# Editing a nanobody against a Xanthobacter KTSC domain-containing protein

The starting design was a 122-residue nanobody (VHH), set against a largely strand-built face of a KTSC domain-containing protein from Xanthobacter. The structures are models, so every effect on binding described here is a prediction rather than a measurement.

Target sequence: MNALAQPIVPAAEVSATDDVLIHVRFAPNADIFTIDRLPEGQSGKAWFEHLYANASSYYRTFANGRGFFRIPASVFATL

Starting nanobody: QVQLQESGGGSVQAGGSLTLSCAASGYTSSIYAMGWFRQAPGKENEGVAAINIRDGSTTYADSVKGRFTISRDNAKDTVYLRMNSLKPEDTAIYYCASFIYIGSPYDFNEYWGQGTQVTVSS

In silico complex, binder last:
Amino acid sequence: MNALAQPIVPAAEVSATDDVLIHVRFAPNADIFTIDRLPEGQSGKAWFEHLYANASSYYRTFANGRGFFRIPASVFATL
Amino acid sequence: QVQLQESGGGSVQAGGSLTLSCAASGYTSSIYAMGWFRQAPGKENEGVAAINIRDGSTTYADSVKGRFTISRDNAKDTVYLRMNSLKPEDTAIYYCASFIYIGSPYDFNEYWGQGTQVTVSS
């Protein structure tokens, strides 16, 4: 059977000044409670879905509905 | 090390108004968002309203849009929840929460108030 290879996750790094950090907190019903850099006139759900569709490799999750994107600024500029 | 003190809860007739306050103290400079959750008897916690301290944007639960307004007083590290057109379904314990990012994005912390009761009589 195939070996279960898990990528080595690097130790947490201090954020570089050119990374964009986007924190997300979900409510228990999975609605967005708060999300960073929400564009004017856009719902939190639409913003999260856009970020996840285009930058999911930069997304990390935590317990209690918490997560963040840590997106290089050059990548964020294309979103 | 953030302390949150809620106030402004109480009893009101349906159609009435209340304003809740939440004052933050301690290491408040790293708070990036504050907001309100509520819990009615026999129900899960529900997010009510949040304000992002860094960009001023707000979010609301669908059940309170148009009736509730969250706002912030930057000089006092205080957020307010103005609740108008109250309904019996708004009866709950309301909790203030603050969300902190310190240094690394993996140092993500939350601090919670003790809760304040809001009771809306029909």

Residues are numbered sequentially along each chain, not by an antibody scheme. The nanobody's CDR2 lay along the target from F33 to L38, making hydrogen bonds and a salt bridge to D36. CDR3 covered the target's L21, H23, F62 and F68, while its E110 paired with the target's R25 and R66. CDR1 reached the target's H23 and T34, and framework residue F37 rested against the target's P28 and F33.

All edits were in the binder. Each variant was built from, and compared with, the best design up to that point, called the parent sequence.

## A50F

The binder's A50, in CDR2, sat against the target's F33. With A50F, the modelled complex seemed far more loosely bound, and the edit was dropped. The variant could not be placed reliably on the target. A methyl group already reached F33, so there was probably no room for a phenyl ring.

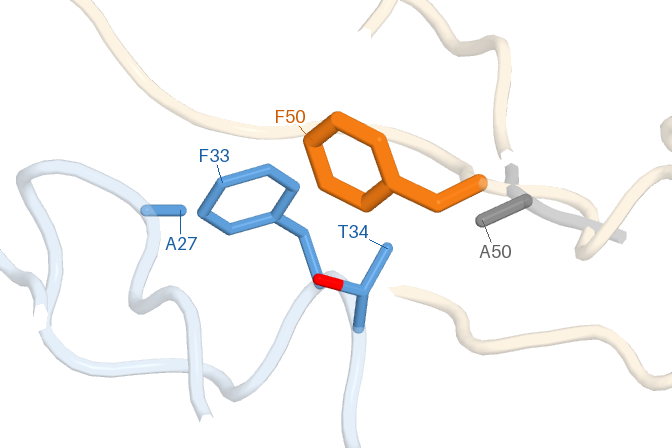
Close-up of A50F near the target's A27, F33 and T34, with the old side chain in gray, the new one in orange and target residues in blue. Here and below, any dashes link polar atoms that lie close in one sampled model; the text follows the consensus of the predictions, so the two can differ.

## T59Y+Y106M

In CDR2, T59 hydrogen-bonded to the backbone of the target's F33, and in CDR3, Y106 lay against the target's F62 and F68. With the two edits together, predicted binding got better, and this variant became the parent sequence.

Y59 gave up the backbone bond but lay against the target's D31 and F33 and hydrogen-bonded to D31. M106 kept both aromatic neighbours. Tyrosine offers a ring for F33 and a hydroxyl for an acidic loop residue, which is an appealing explanation, but neither edit was tested alone.

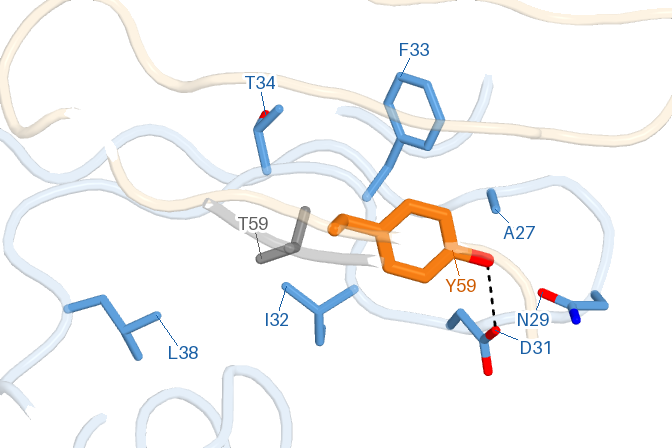
Close-up of T59Y with the target's D31, I32, F33 and T34 among the residues drawn.

## N52H

The binder's N52 hydrogen-bonded to the target's D36 and to the backbone of I35. The binder with N52H was predicted to underperform the parent sequence by a wide margin and was set aside.

H52 kept the I35 bond and touched the target's T34 and L38, but lost the bond to D36. Elsewhere, Y59 lost its bond to the target's D31, while E110 gained contact with the target's R25. The bulkier ring probably could not reproduce the amide's hydrogen-bond geometry.

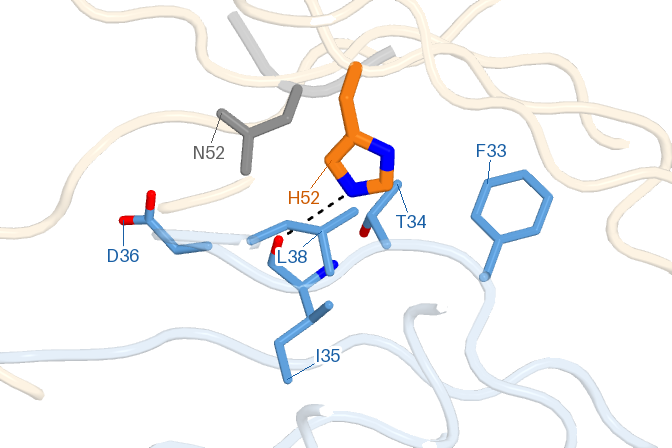
Close-up of N52H beside the target's T34, I35, D36 and L38.

## S57T

The binder's S57 rested against the target's L38. The S57T variant's predicted grip was much looser than before, so serine stayed. No dependable binding mode emerged. Threonine adds only a methyl group, but branching next to the backbone may crowd a close contact or disturb CDR2.

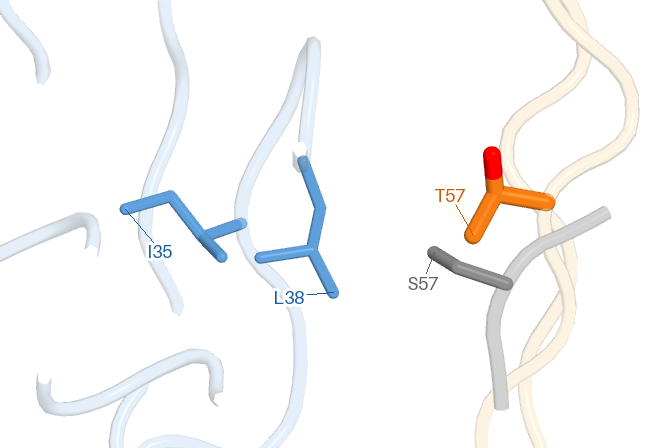
Close-up of S57T near the target's I35 and L38.

## Y32F

In CDR1, Y32 leaned on the target's H23. With Y32F, the modelled complex seemed more tightly bound, and the edit was carried forward.

F32 kept the H23 contact, and the binder's N52 gained a hydrogen bond to the target's T34. The ring seems to be the useful part here. Removing a hydroxyl with no evident partner on the target may have let the neighbouring loops settle more closely.

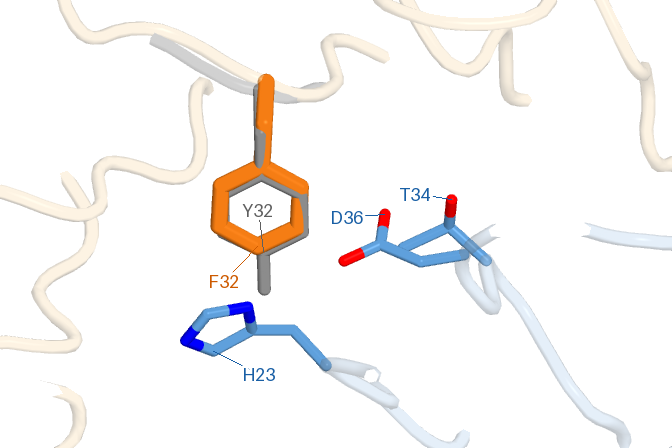
Close-up of Y32F with the target's H23, T34 and D36.

## F32P+F108M

The binder's F32 touched the target's H23. In CDR3, F108 was surrounded by the target's H23, V24, F62, R66 and G67, and its backbone hydrogen-bonded to R66. When these became proline and methionine, predicted binding got much worse, and neither edit was kept.

The model gave no trustworthy placement. Two aromatic rings had gone at once, and proline also restricts the backbone, so either edit could have been responsible.

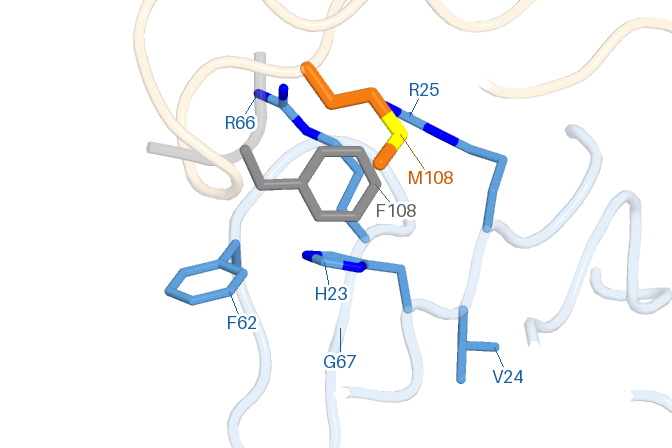
Close-up of F108M among the target's H23, V24, R25, F62, R66 and G67.

## Y59F+F108M

The binder's Y59 held the target's D31 by a hydrogen bond and touched F33, while F108 occupied its site between the target's H23, F62 and R66. The binder with Y59F+F108M was predicted to fall far short of the parent sequence and was discarded.

F59 left D31 and spread over the target's I32 through I35, L38 and G44, and M108 made no consistent contact. The binder's F37 and I102 picked up the target's R25 and H23, respectively. However, the bonds from N52 to the target's T34 and from D55 to its L38 backbone disappeared, as did Y101's contact with its L21. This suggests a shifted binder, though the shift cannot be assigned to one edit.

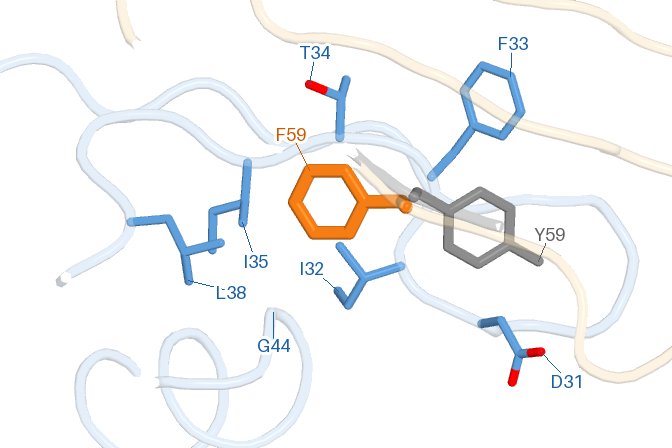
Close-up of Y59F with the target's D31, I32, F33, T34, I35, L38 and G44.

## F108H

This variant changed only F108, the ring lodged among the target's H23, V24, F62, R66 and G67. Its predicted grip was far looser than before, and phenylalanine was retained.

No convincing complex was obtained. Histidine is aromatic but smaller and more polar, so the site probably needs a large nonpolar ring. That would also fit the poor showing of both variants containing M108.

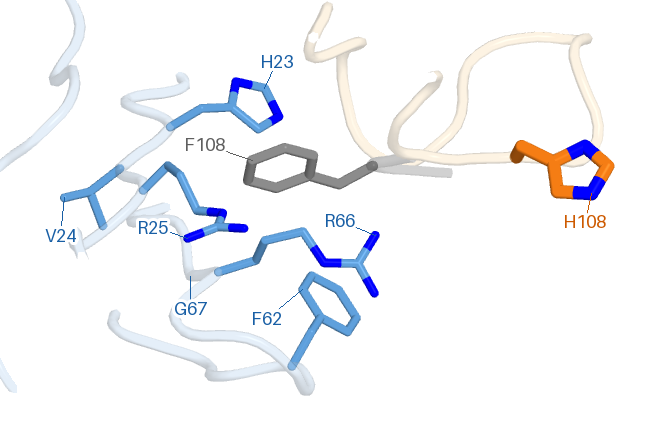
Close-up of F108H, laid onto the earlier design's pose, with the target's H23, V24, R25, F62, R66 and G67.

## A50E+N109Q

The binder's A50 sat against the target's F33, whereas N109 in CDR3 only grazed the target's R66. With A50E+N109Q, the modelled complex seemed much more loosely bound, and the pair was dropped.

Its orientation on the target was left uncertain. A larger, charged residue against F33 is the likelier culprit, consistent with the crowding inferred for A50F, but N109Q was never tested separately.

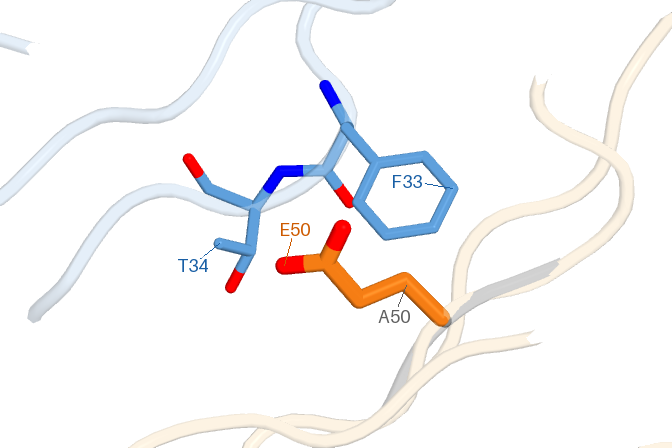
Close-up of A50E, laid onto the earlier design's pose, near the target's F33 and T34.

## F32L+S57I

The binder's F32 contacted the target's H23, and S57 contacted its L38. With leucine and isoleucine in their places, predicted binding got far worse, and the parent sequence stood.

There was no reliable model from which to read new contacts. Isoleucine is branched like the threonine tried at 57, and leucine lacks the flat ring at 32, so both may have contributed.

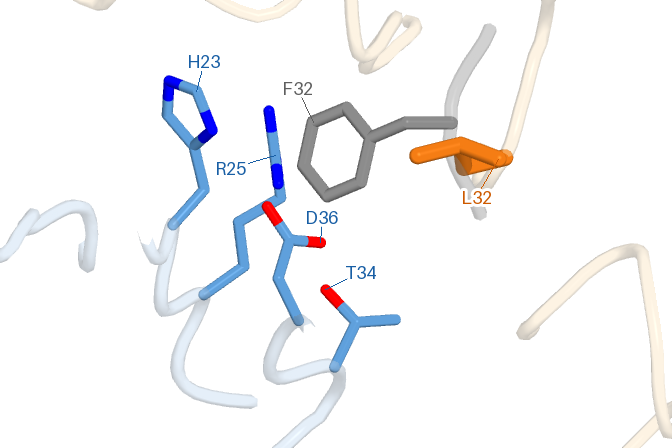
Close-up of F32L with the target's H23, R25, T34 and D36.

## P105V

In CDR3, P105 lay against the target's L21, F68 and R70. The binder with P105V was predicted to roughly match the parent sequence, and the edit was not adopted.

V105 had no persistent contact with the target. The binder's M106 and F108 lost the target's F62, and E110 lost its salt bridge to R66, but M106 reached the target's R70 and D107 reached F62. This part of CDR3 apparently could exchange one set of contacts for another at little cost.

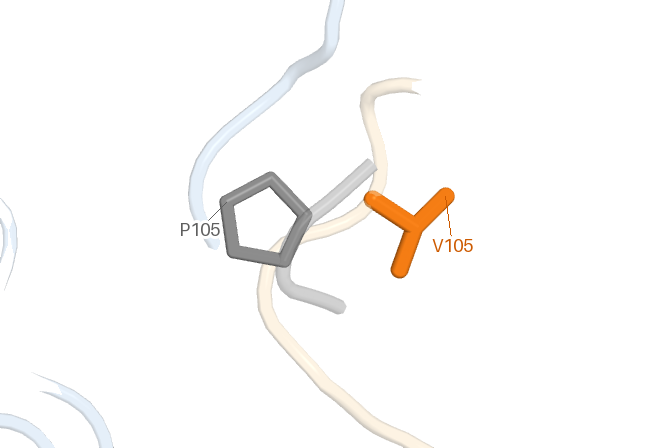
Close-up of P105V, with the old binder laid onto the new pose and no target residue near enough to be drawn.

## F32Y+Y59F

Here the binder's F32, against the target's H23, reverted to tyrosine, and Y59 lost the hydroxyl that bonded to the target's D31. The variant's predicted grip was much looser than before, and it was not kept.

Y32 still touched H23, while F59 touched the target's I32 and F33 but not D31. The bonds from N52 to the target's T34 and from D55 to its L38 backbone were again lost. The reversion undid an earlier gain, so Y59F cannot take all the blame, although both variants carrying it fared poorly.

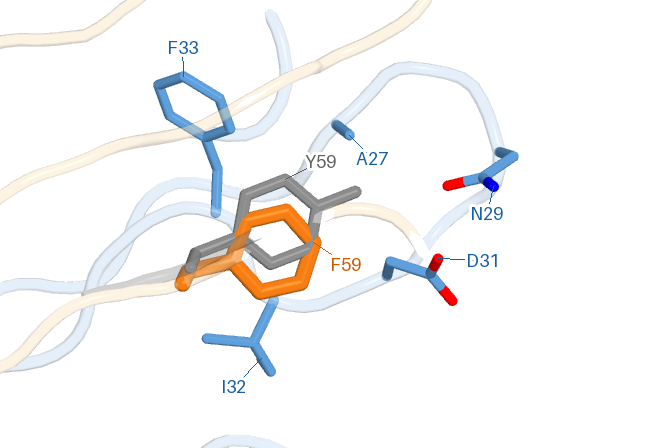
Close-up of Y59F near the target's A27, N29, D31, I32 and F33.

## F32S+M106Y

The binder's F32 rested on the target's H23, and M106 on its F62. With F32S+M106Y, the modelled complex seemed far more loosely bound, and both edits were left behind.

Neither new residue held a stable contact. The same N52 and D55 bonds disappeared, along with Y101's contact with the target's L21. Serine is probably too small to replace the ring, though restoring tyrosine at 106 may also have cost something.

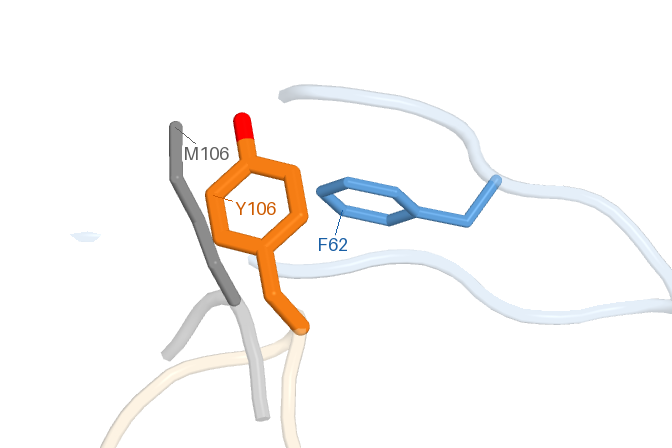
Close-up of M106Y beside the target's F62.

## N52I

In this parent sequence, N52 hydrogen-bonded to the target's T34 and D36. With isoleucine there, predicted binding got much worse, so asparagine remained.

The variant found no well-defined position on the target. Isoleucine's side chain cannot form either bond. Taken with N52H, this suggests a need for both polarity and a compact shape.

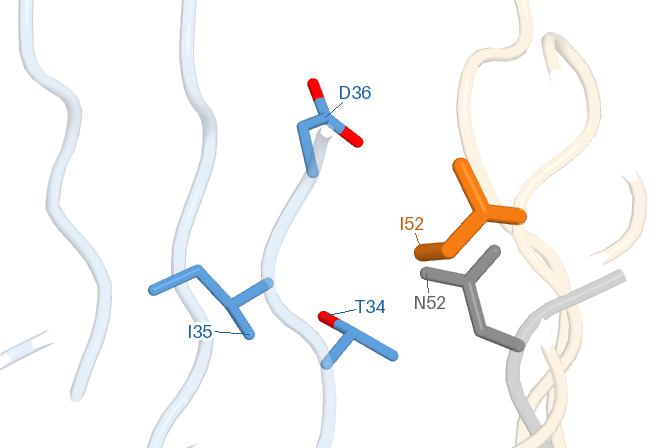
Close-up of N52I with the target's T34, I35 and D36.

## Y101D

In CDR3, Y101 lay against the target's L21 and H23. The binder with Y101D was predicted to outbind the parent sequence, and it took over that role.

D101 kept the H23 contact. Its neighbour I102 took over the target's L21 and formed a backbone hydrogen bond to H23, while the binder's F32 gained the target's T34. Meanwhile, P105 released the target's L21 and F68, and M106 released its F62. The smaller residue probably let CDR3 reseat around I102. Aspartate could also suit a neighbouring histidine, but no salt bridge was seen.

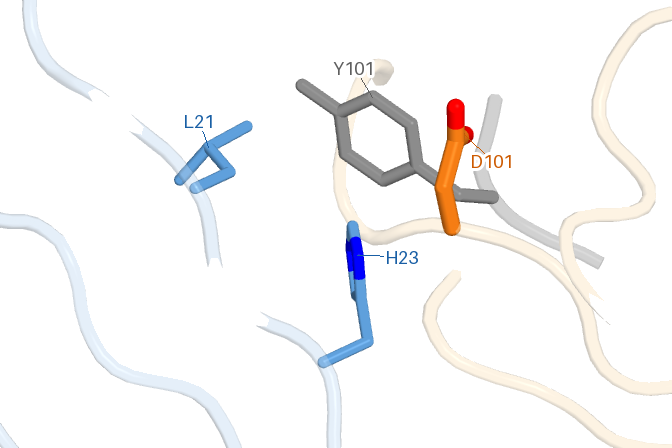
Close-up of Y101D with the target's L21 and H23.

## R54Y

In CDR2, R54 formed a salt bridge with the target's D36. The R54Y variant's predicted grip was far looser than before, and arginine was kept.

Y54 touched D36 but could not supply the opposite charge. The binder's F32 also lost the target's T34, I102 lost its L21, and F108 lost the backbone bond to its R66. The salt bridge therefore may have helped position the whole binder.

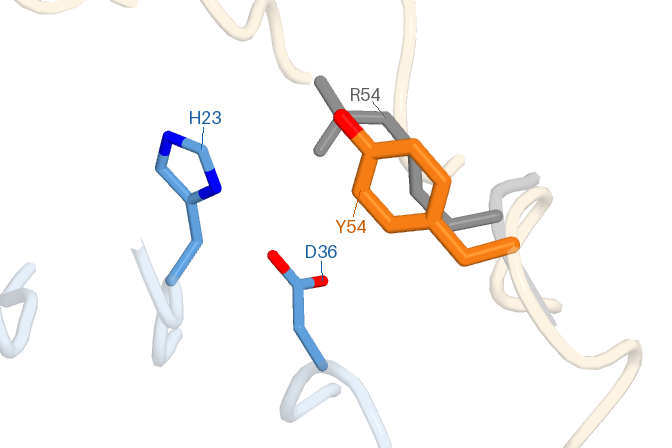
Close-up of R54Y with the target's H23 and D36.

## The resulting design

The best design overall carried Y32F+T59Y+Y101D+Y106M. It was predicted to bind far better than the starting nanobody, and its interface was modelled with confidence.

Final nanobody: QVQLQESGGGSVQAGGSLTLSCAASGYTSSIFAMGWFRQAPGKENEGVAAINIRDGSTYYADSVKGRFTISRDNAKDTVYLRMNSLKPEDTAIYYCASFIDIGSPMDFNEYWGQGTQVTVSS

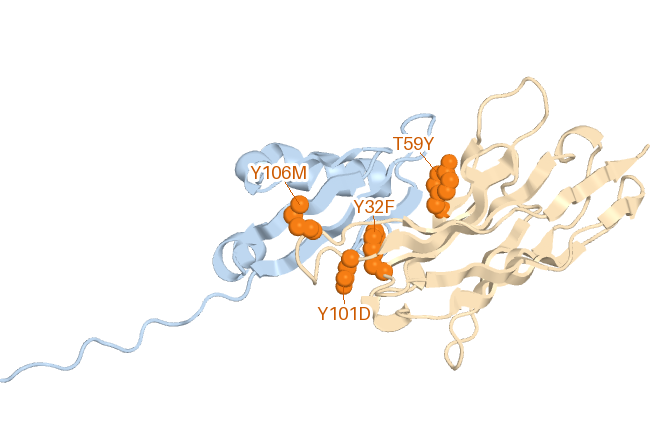
The whole final complex, with the target in pale blue, the binder in pale orange and the side chains that differ from the start as orange spheres.

## What this target wants from a binder

The predictions favor a precise polar fit in CDR2: asparagine at binder position 52 for the target's T34 and D36, and arginine at 54 to pair with D36. Tyrosine at 59, reaching the target's D31 and F33, also looks preferable, though it was only tested alongside other edits. Positions 50 and 57 appear to need small residues against the target's F33 and L38.

Around the target's H23, the models favor phenylalanine at binder positions 32 and 108, the latter also contacting the target's F62, R66 and F68. Aspartate at 101 was preferred to tyrosine, apparently letting I102 reach the target's L21 and H23. The binder's F37 and F99 against the target's F33, D55 bonded to its backbone, and E110 paired with its R25 and R66 completed the interface but were never varied. Positions 105 and 106 ended up outside the main contacts.

The predictions argue against bulk at 50, branching at 57, replacing the amide at 52 or the charge at 54, and giving up the phenyl rings at 32 and 108.